A tryptophan on a β-strand is the landmark of this site on the IS200-like transposase protein of Maioricimonas rarisocia. An arginine and a patch of mostly nonpolar residues lie nearby, and the binder facing them is a 125-residue nanobody. Structures and outcomes alike are computed, with binding judged from predicted complexes rather than measured.

Target sequence: MSDRRRILDDRLYCHFVTFSCHRRRRLLDLDQPKRILLGQRNDQLDRQNARCVGFVVMPDHVHAVVWFPEAGQLSRFMHGWKRLSSYAIRDWYRRPTTVAGTSPSLPPAWHAEEYG

Starting nanobody: QVQLQESGGGLVQAGGSLRLSCAASGGTDNIFAMGWFRQAPGKEREFVAASFWDDGSTYYADSVRGRFTISRDNAKNTVYLEMNSLKPEDTAVYYCAAYALIYRGGILPGAEVFWGQGTQVTVSS

Predicted starting complex, target first:
């Protein structure tokens, strides 16, 4: 089924993606990390001339359906979205005024393995 | 299940125009976009144009931008492709596509694509 989904996604130019916070932390319970996540998503959609047609943010994971006009755009989109949002979310949590739960050496925001 | 009926293909001279139509029926409740792809002999199927239902946004492949126009009849689940300034390289089978939103496990968004049977467009030089 996963192989069939991968083949279907390539033909569709429309992709279901999901990714989780590293160690299932609830990084998306607060408003600002959600705003960072959405802002970076929107920047990548603009760069890729793409659309997000479904989107769910849970406290510890994200689901989305993303449409691209051409095949092969998904990897560039996901790389930009996850990398930049992880950096910005970690930076926000490291600030001295951030609420309890912040540590000086934060791990990456997202789990390394992805399901799409 | 969504069914797509294409029409409007044919033979036309370079510089000419054609209008393709595609009507969707059967299970159209979750369609969020419709569009066109094309496949020339020996090549992979490629994106041509799409129209999104929610805000009417349109998207075009670079090779057709400025020459092709996609439009939609909101009341009839029908999309049109107005093809102008046609070139021999536009020769292909044109397929209508409809994208439907699905939910797996109740809340996991996903998508399905339904395809028409295709209509031949041939542009002679």

Numbering runs sequentially along each chain and follows no antibody scheme. Each round is compared with the parent sequence, the best design up to that point.

## Round 1: D55S and Y59W

In the binder's CDR2, D55 forms a salt bridge with the target's R51, while Y59 rests against N49, R51 and W67. The D55S/Y59W form is predicted to grip the target less tightly, and the parent stays. No reliable pose emerges. Either the lost charge or the bulkier ring could be responsible.

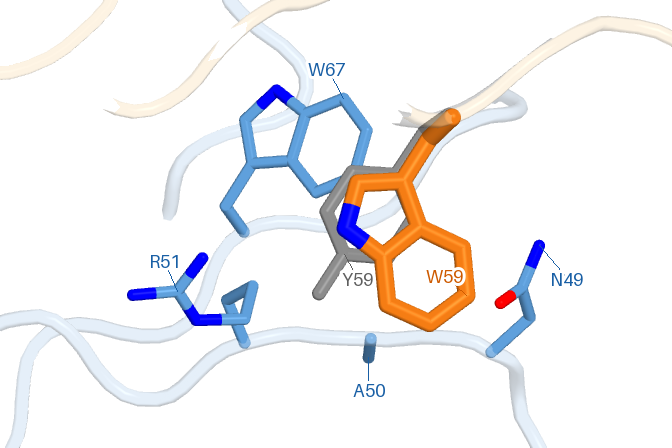
Y59W laid onto the parent's pose, with the old side chain gray, the new one orange and target residues N49, A50, R51 and W67 blue. These views use one predicted model apiece and draw its polar contacts as dashes; the text follows the consensus of the predictions, so the two can differ.

## Round 2: F32V

The binder's F32, in CDR1, leans on the target's V53. The computed outcome of F32V for target engagement is a loss, so the swap is dropped. The model cannot place this variant with confidence. Valine is still hydrophobic, but may be too short to cover the same surface.

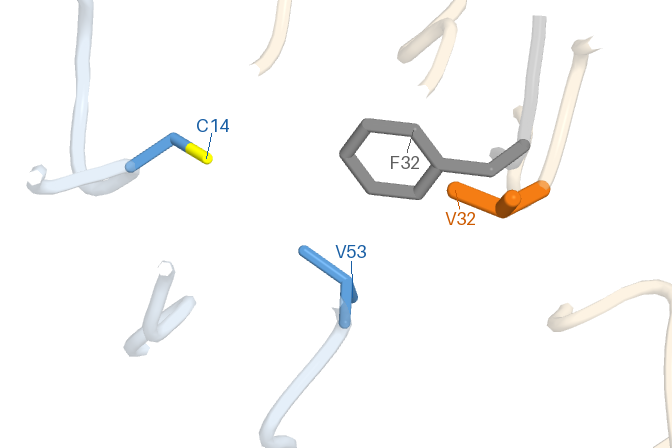
F32V beside the target's C14 and V53.

## Round 3: Y59A and G110L

Binder residue Y59 lies against the target's N49, R51 and W67, and G110 in CDR3 grazes F16 and V65. Introducing Y59A and G110L decreases predicted affinity, and neither is kept. The complex becomes uncertain. Removing a ring could leave a gap, and replacing glycine could crowd the loop, but the pair does not separate these effects.

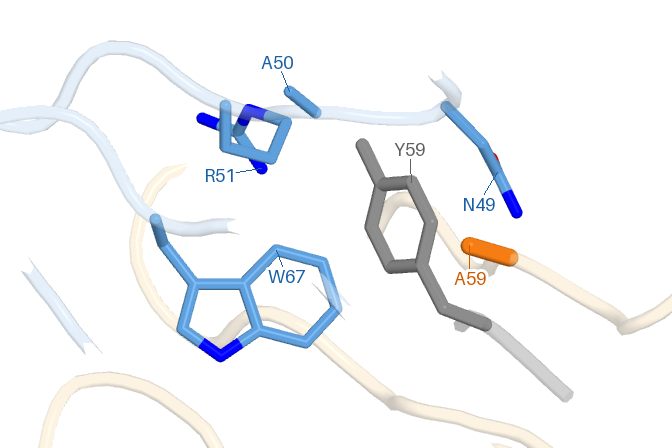
Y59A near the target's N49, A50, R51 and W67.

## Round 4: D55E and Y99K

The binder's D55 pairs with the target's R51. Y99, in CDR3, touches C14 and W67 and hydrogen-bonds to both W67 and the L12 backbone. The D55E/Y99K form is expected to hold the target less tightly, so the parent stands. No dependable pose results. Glutamate preserves the charge while lysine gives up an aromatic ring, which makes Y99K the likelier, though unproven, cause.

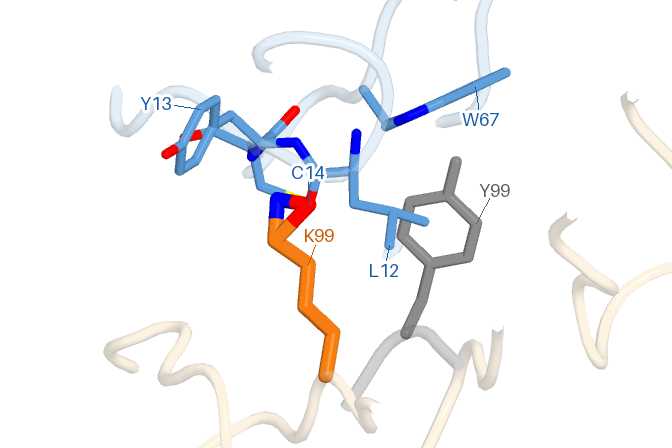
Y99K with the target's L12, Y13, C14 and W67.

## Round 5: A111W

The small CDR3 residue A111 sits against the target's C14. The modelled outcome of A111W is a loss of engagement, and alanine remains. Without a trustworthy pose, one can only infer that the indole is too large for the space in this parent.

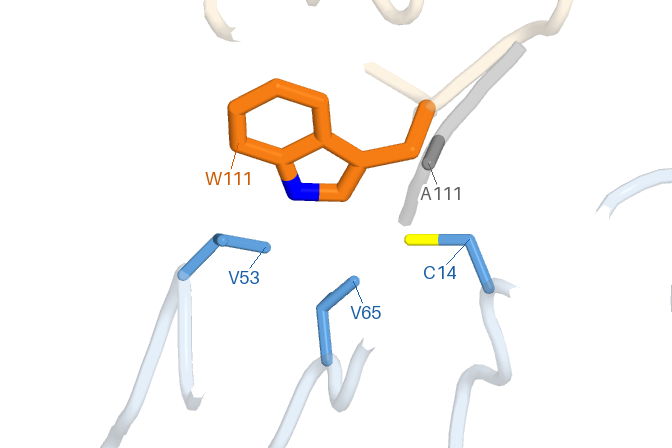
A111W laid onto the parent's pose, near the target's C14, V53 and V65.

## Round 6: Y99R

The binder's Y99 combines ring contact at the target's C14 and W67 with hydrogen bonds to W67 and the L12 backbone. Introducing Y99R lowers predicted affinity, and the swap is discarded. The binding mode is unresolved. Arginine can donate hydrogen bonds, but its charge and flexibility probably suit these nonpolar neighbors poorly, as lysine's would.

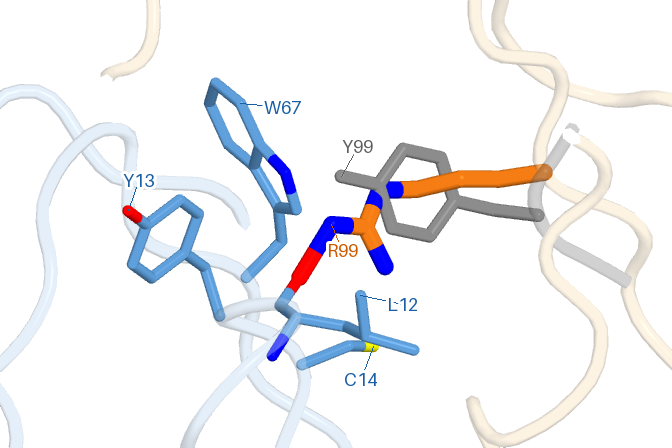
Y99R among the target's L12, Y13, C14 and W67.

## Round 7: A50E and P109L

In CDR2, the binder's A50 touches the target's W67, while P109 in CDR3 nestles against F16, G54, H63 and V65. The A50E/P109L form has a weaker predicted grip and is set aside. It finds no convincing pose. A carboxylate pressed against tryptophan could be costly, as could leucine's extra length.

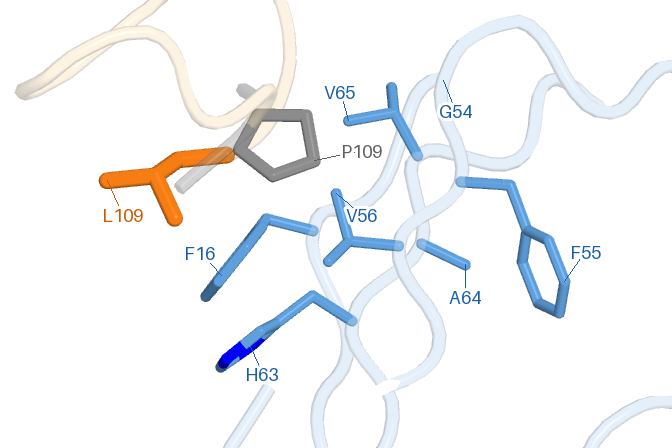
P109L laid onto the parent's pose, facing the target's F16, G54, F55, V56, H63, A64 and V65.

## Round 8: S57E

The binder's S57, in CDR2, only brushes the target's R51. The computed outcome of S57E is essentially no change, so the parent is retained. Glutamate forms a salt bridge with R51, and the pose shifts. Binder residues I107 and L108 reach the target's V56, and L108 also meets G54, but Y99 leaves C14 and P109 leaves V65. These exchanges may cancel, and an arginine already paired with the binder's D54 and D55 may have little more to offer.

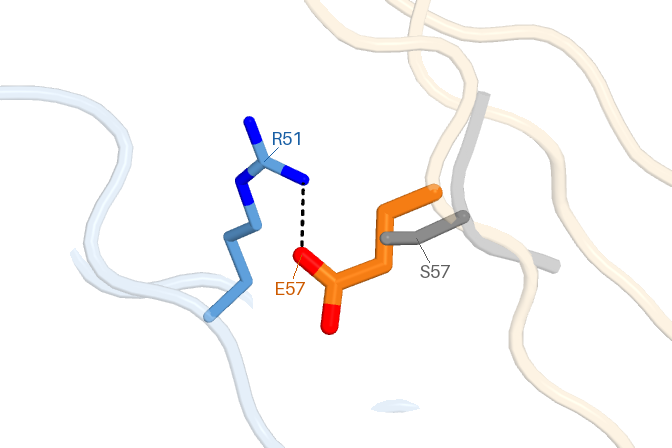
S57E next to the target's R51.

## Round 9: P109V

The binder's P109 contacts the target's F16, G54, H63 and V65. Introducing P109V increases predicted affinity, and the variant becomes the parent sequence.

Valine itself only skims F16 and H63, and the gains appear nearby. The binder's L101 meets the target's V65, and L108 meets G54 while trading its packing against H63 for a backbone hydrogen bond to it. Framework residue F47 loses the target's P69. Releasing proline's constraint plausibly lets CDR3 settle better. Leucine also releases it, but in round 7 brought more bulk and came with A50E.

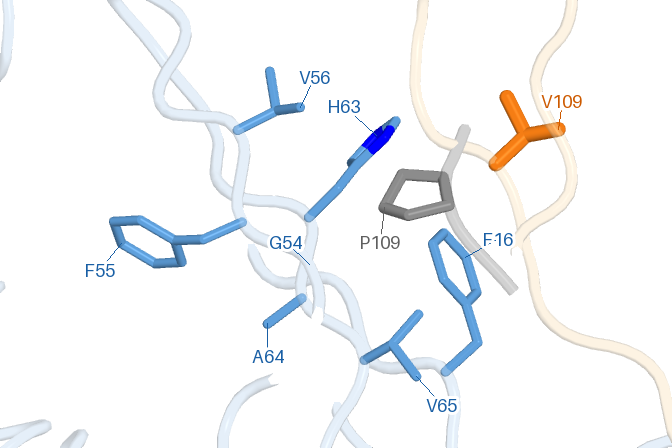
P109V facing the target's F16, G54, F55, V56, H63, A64 and V65.

## Round 10: Y59F

The binder's Y59 now lies against the target's R51 and W67. The Y59F form is predicted to grip more tightly and takes over as parent.

Phenylalanine keeps both contacts and adds P69. As the pose shifts, binder L108 reaches the target's F55, E112 forms a salt bridge with R4, and V113 makes a backbone hydrogen bond with R5, while F37 loses Y13. Shedding the hydroxyl may let the ring sit more comfortably on nonpolar surface. The earlier tryptophan and alanine changed its size far more, though neither was tested alone.

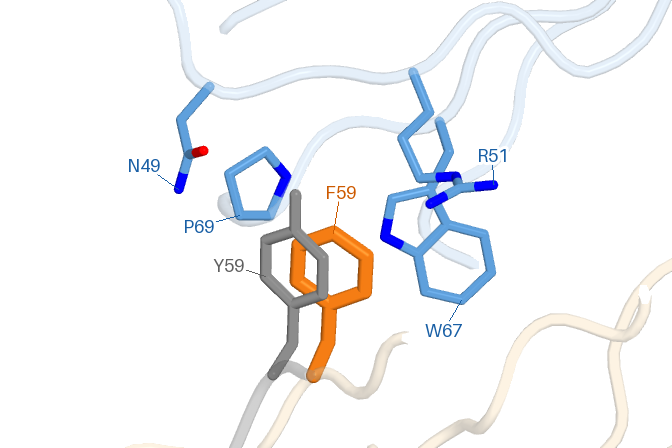
Y59F near the target's N49, R51, W67 and P69.

## Round 11: L101M

In CDR3, the binder's L101 rests on the target's V65. The predicted outcome of L101M is a large loss, and leucine stays. Methionine lies against V53 and G54 instead. The binder's L108 loses the target's F55 and A64, and V113 loses its backbone bond to R5. Leucine's branched shape may brace the loop in a way that a flexible, unbranched chain cannot.

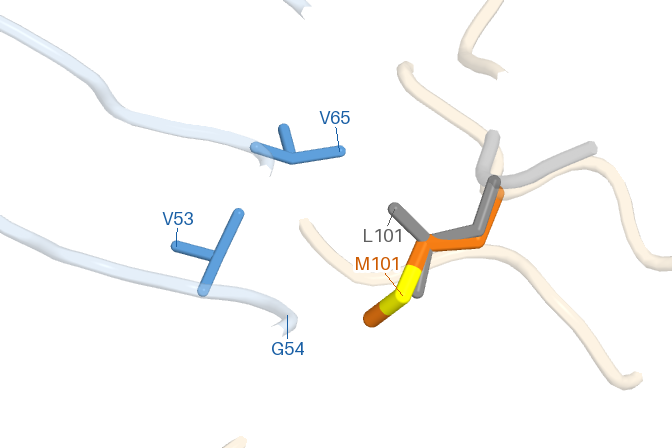
L101M beside the target's V53, G54 and V65.

## Round 12: Y99R and G110Q

Here the binder's Y99 touches the target's I7, C14 and W67 and hydrogen-bonds to the L12 backbone, while G110 lightly contacts F16 and V65. Introducing Y99R and G110Q sharply decreases predicted affinity, and both are rejected. No credible pose remains. Y99R alone was unfavorable in an earlier parent, so it probably contributes, but glutamine's share is unknown.

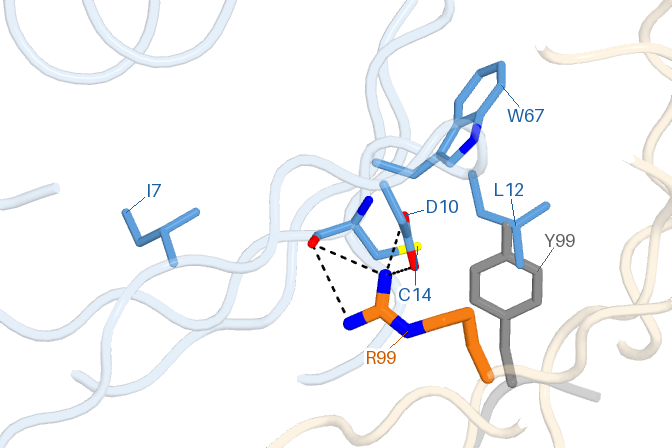
Y99R with the target's I7, D10, L12, C14 and W67.

## Round 13: D54S

The binder's D54, in CDR2, makes a salt bridge with the target's R51. The D54S form is expected to grip less tightly, so aspartate is kept. Serine makes no consistent contact, and the pose shifts. Binder L108 loses the target's F55, and E112 and V113 lose their links to R4 and R5. The salt bridge seems to help orient the whole nanobody.

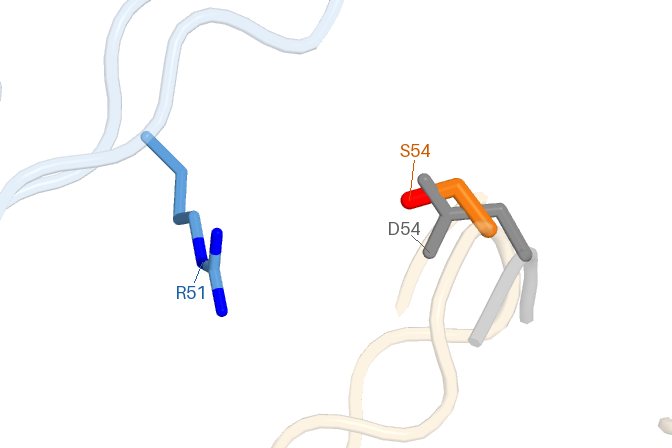
D54S near the target's R51.

## Round 14: A50F and A111F

The binder's A50 touches the target's W67. A111 now contacts I7 and V65 and shares a backbone hydrogen bond with I7. The modelled outcome of A50F with A111F is an improvement, and both enter the parent sequence.

F50 lies against the target's W67, while F111 gives up I7 and covers C14, H15 and V65. Elsewhere, binder F37 loses the target's L12, F47 loses W67 and F59 loses R51. The new rings probably fill space that alanine left open, though neither can be credited separately. F111 may fit where tryptophan did not because it is smaller, or because the parent has changed.

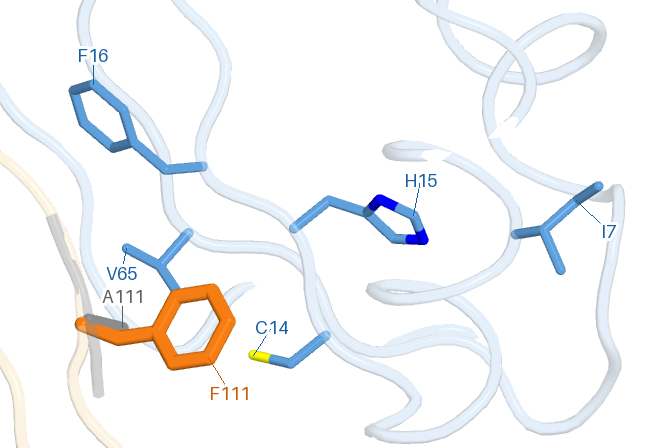
A111F among the target's I7, C14, H15, F16 and V65.

## Round 15: L108S

In CDR3, the binder's L108 spreads across the target's G54, F55, V56, A64 and V65, and its backbone hydrogen-bonds to H63. Introducing L108S greatly decreases predicted affinity, and the parent is unchanged. Serine keeps only the backbone bond, and binder I107 moves from the target's M58 to V56. Leucine's value evidently lies in the nonpolar surface it buries.

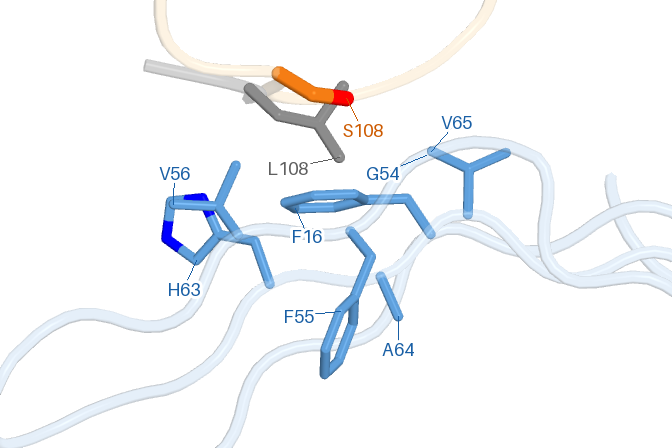
L108S facing the target's F16, G54, F55, V56, H63, A64 and V65.

## The resulting design

The best design overall comes from round 14 and carries A50F, Y59F, P109V and A111F. It is predicted to bind far better than the starting nanobody, with a confidently modelled interface.

Final sequence: QVQLQESGGGLVQAGGSLRLSCAASGGTDNIFAMGWFRQAPGKEREFVAFSFWDDGSTFYADSVRGRFTISRDNAKNTVYLEMNSLKPEDTAVYYCAAYALIYRGGILVGFEVFWGQGTQVTVSS

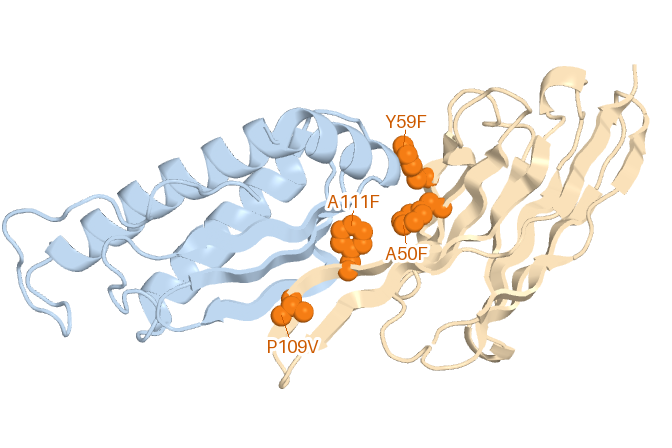
The whole final complex, with the target pale blue, the binder pale orange and side chains that differ from the start shown as orange spheres.

## What this target wants

The predictions favor a broad hydrophobic face with a few polar anchors. Around the target's W67, they favor aromatic rings at binder positions 50, 52 and 59, with phenylalanine preferred to tyrosine at 59. Near the target's C14, they favor F32, F111 and Y99, which also hydrogen-bonds to the L12 backbone. Along the strands bearing the target's G54 and V65, they favor leucine at binder positions 101 and 108, with valine rather than proline at 109.

The target's R51 is the main charged anchor, paired with the binder's D54 and D55, though only D54 was tested alone. A further acid at 57 brings no clear predicted gain.

The models argue against shrinking the binder's F32 or L108, substituting methionine at 101, removing the charge at 54, or placing a positive charge at 99. Tryptophan at 111 is disfavored, at least in the starting design. Glutamate at 50 and replacements for G110 appeared only in unfavorable pairs, so the case against them is weaker.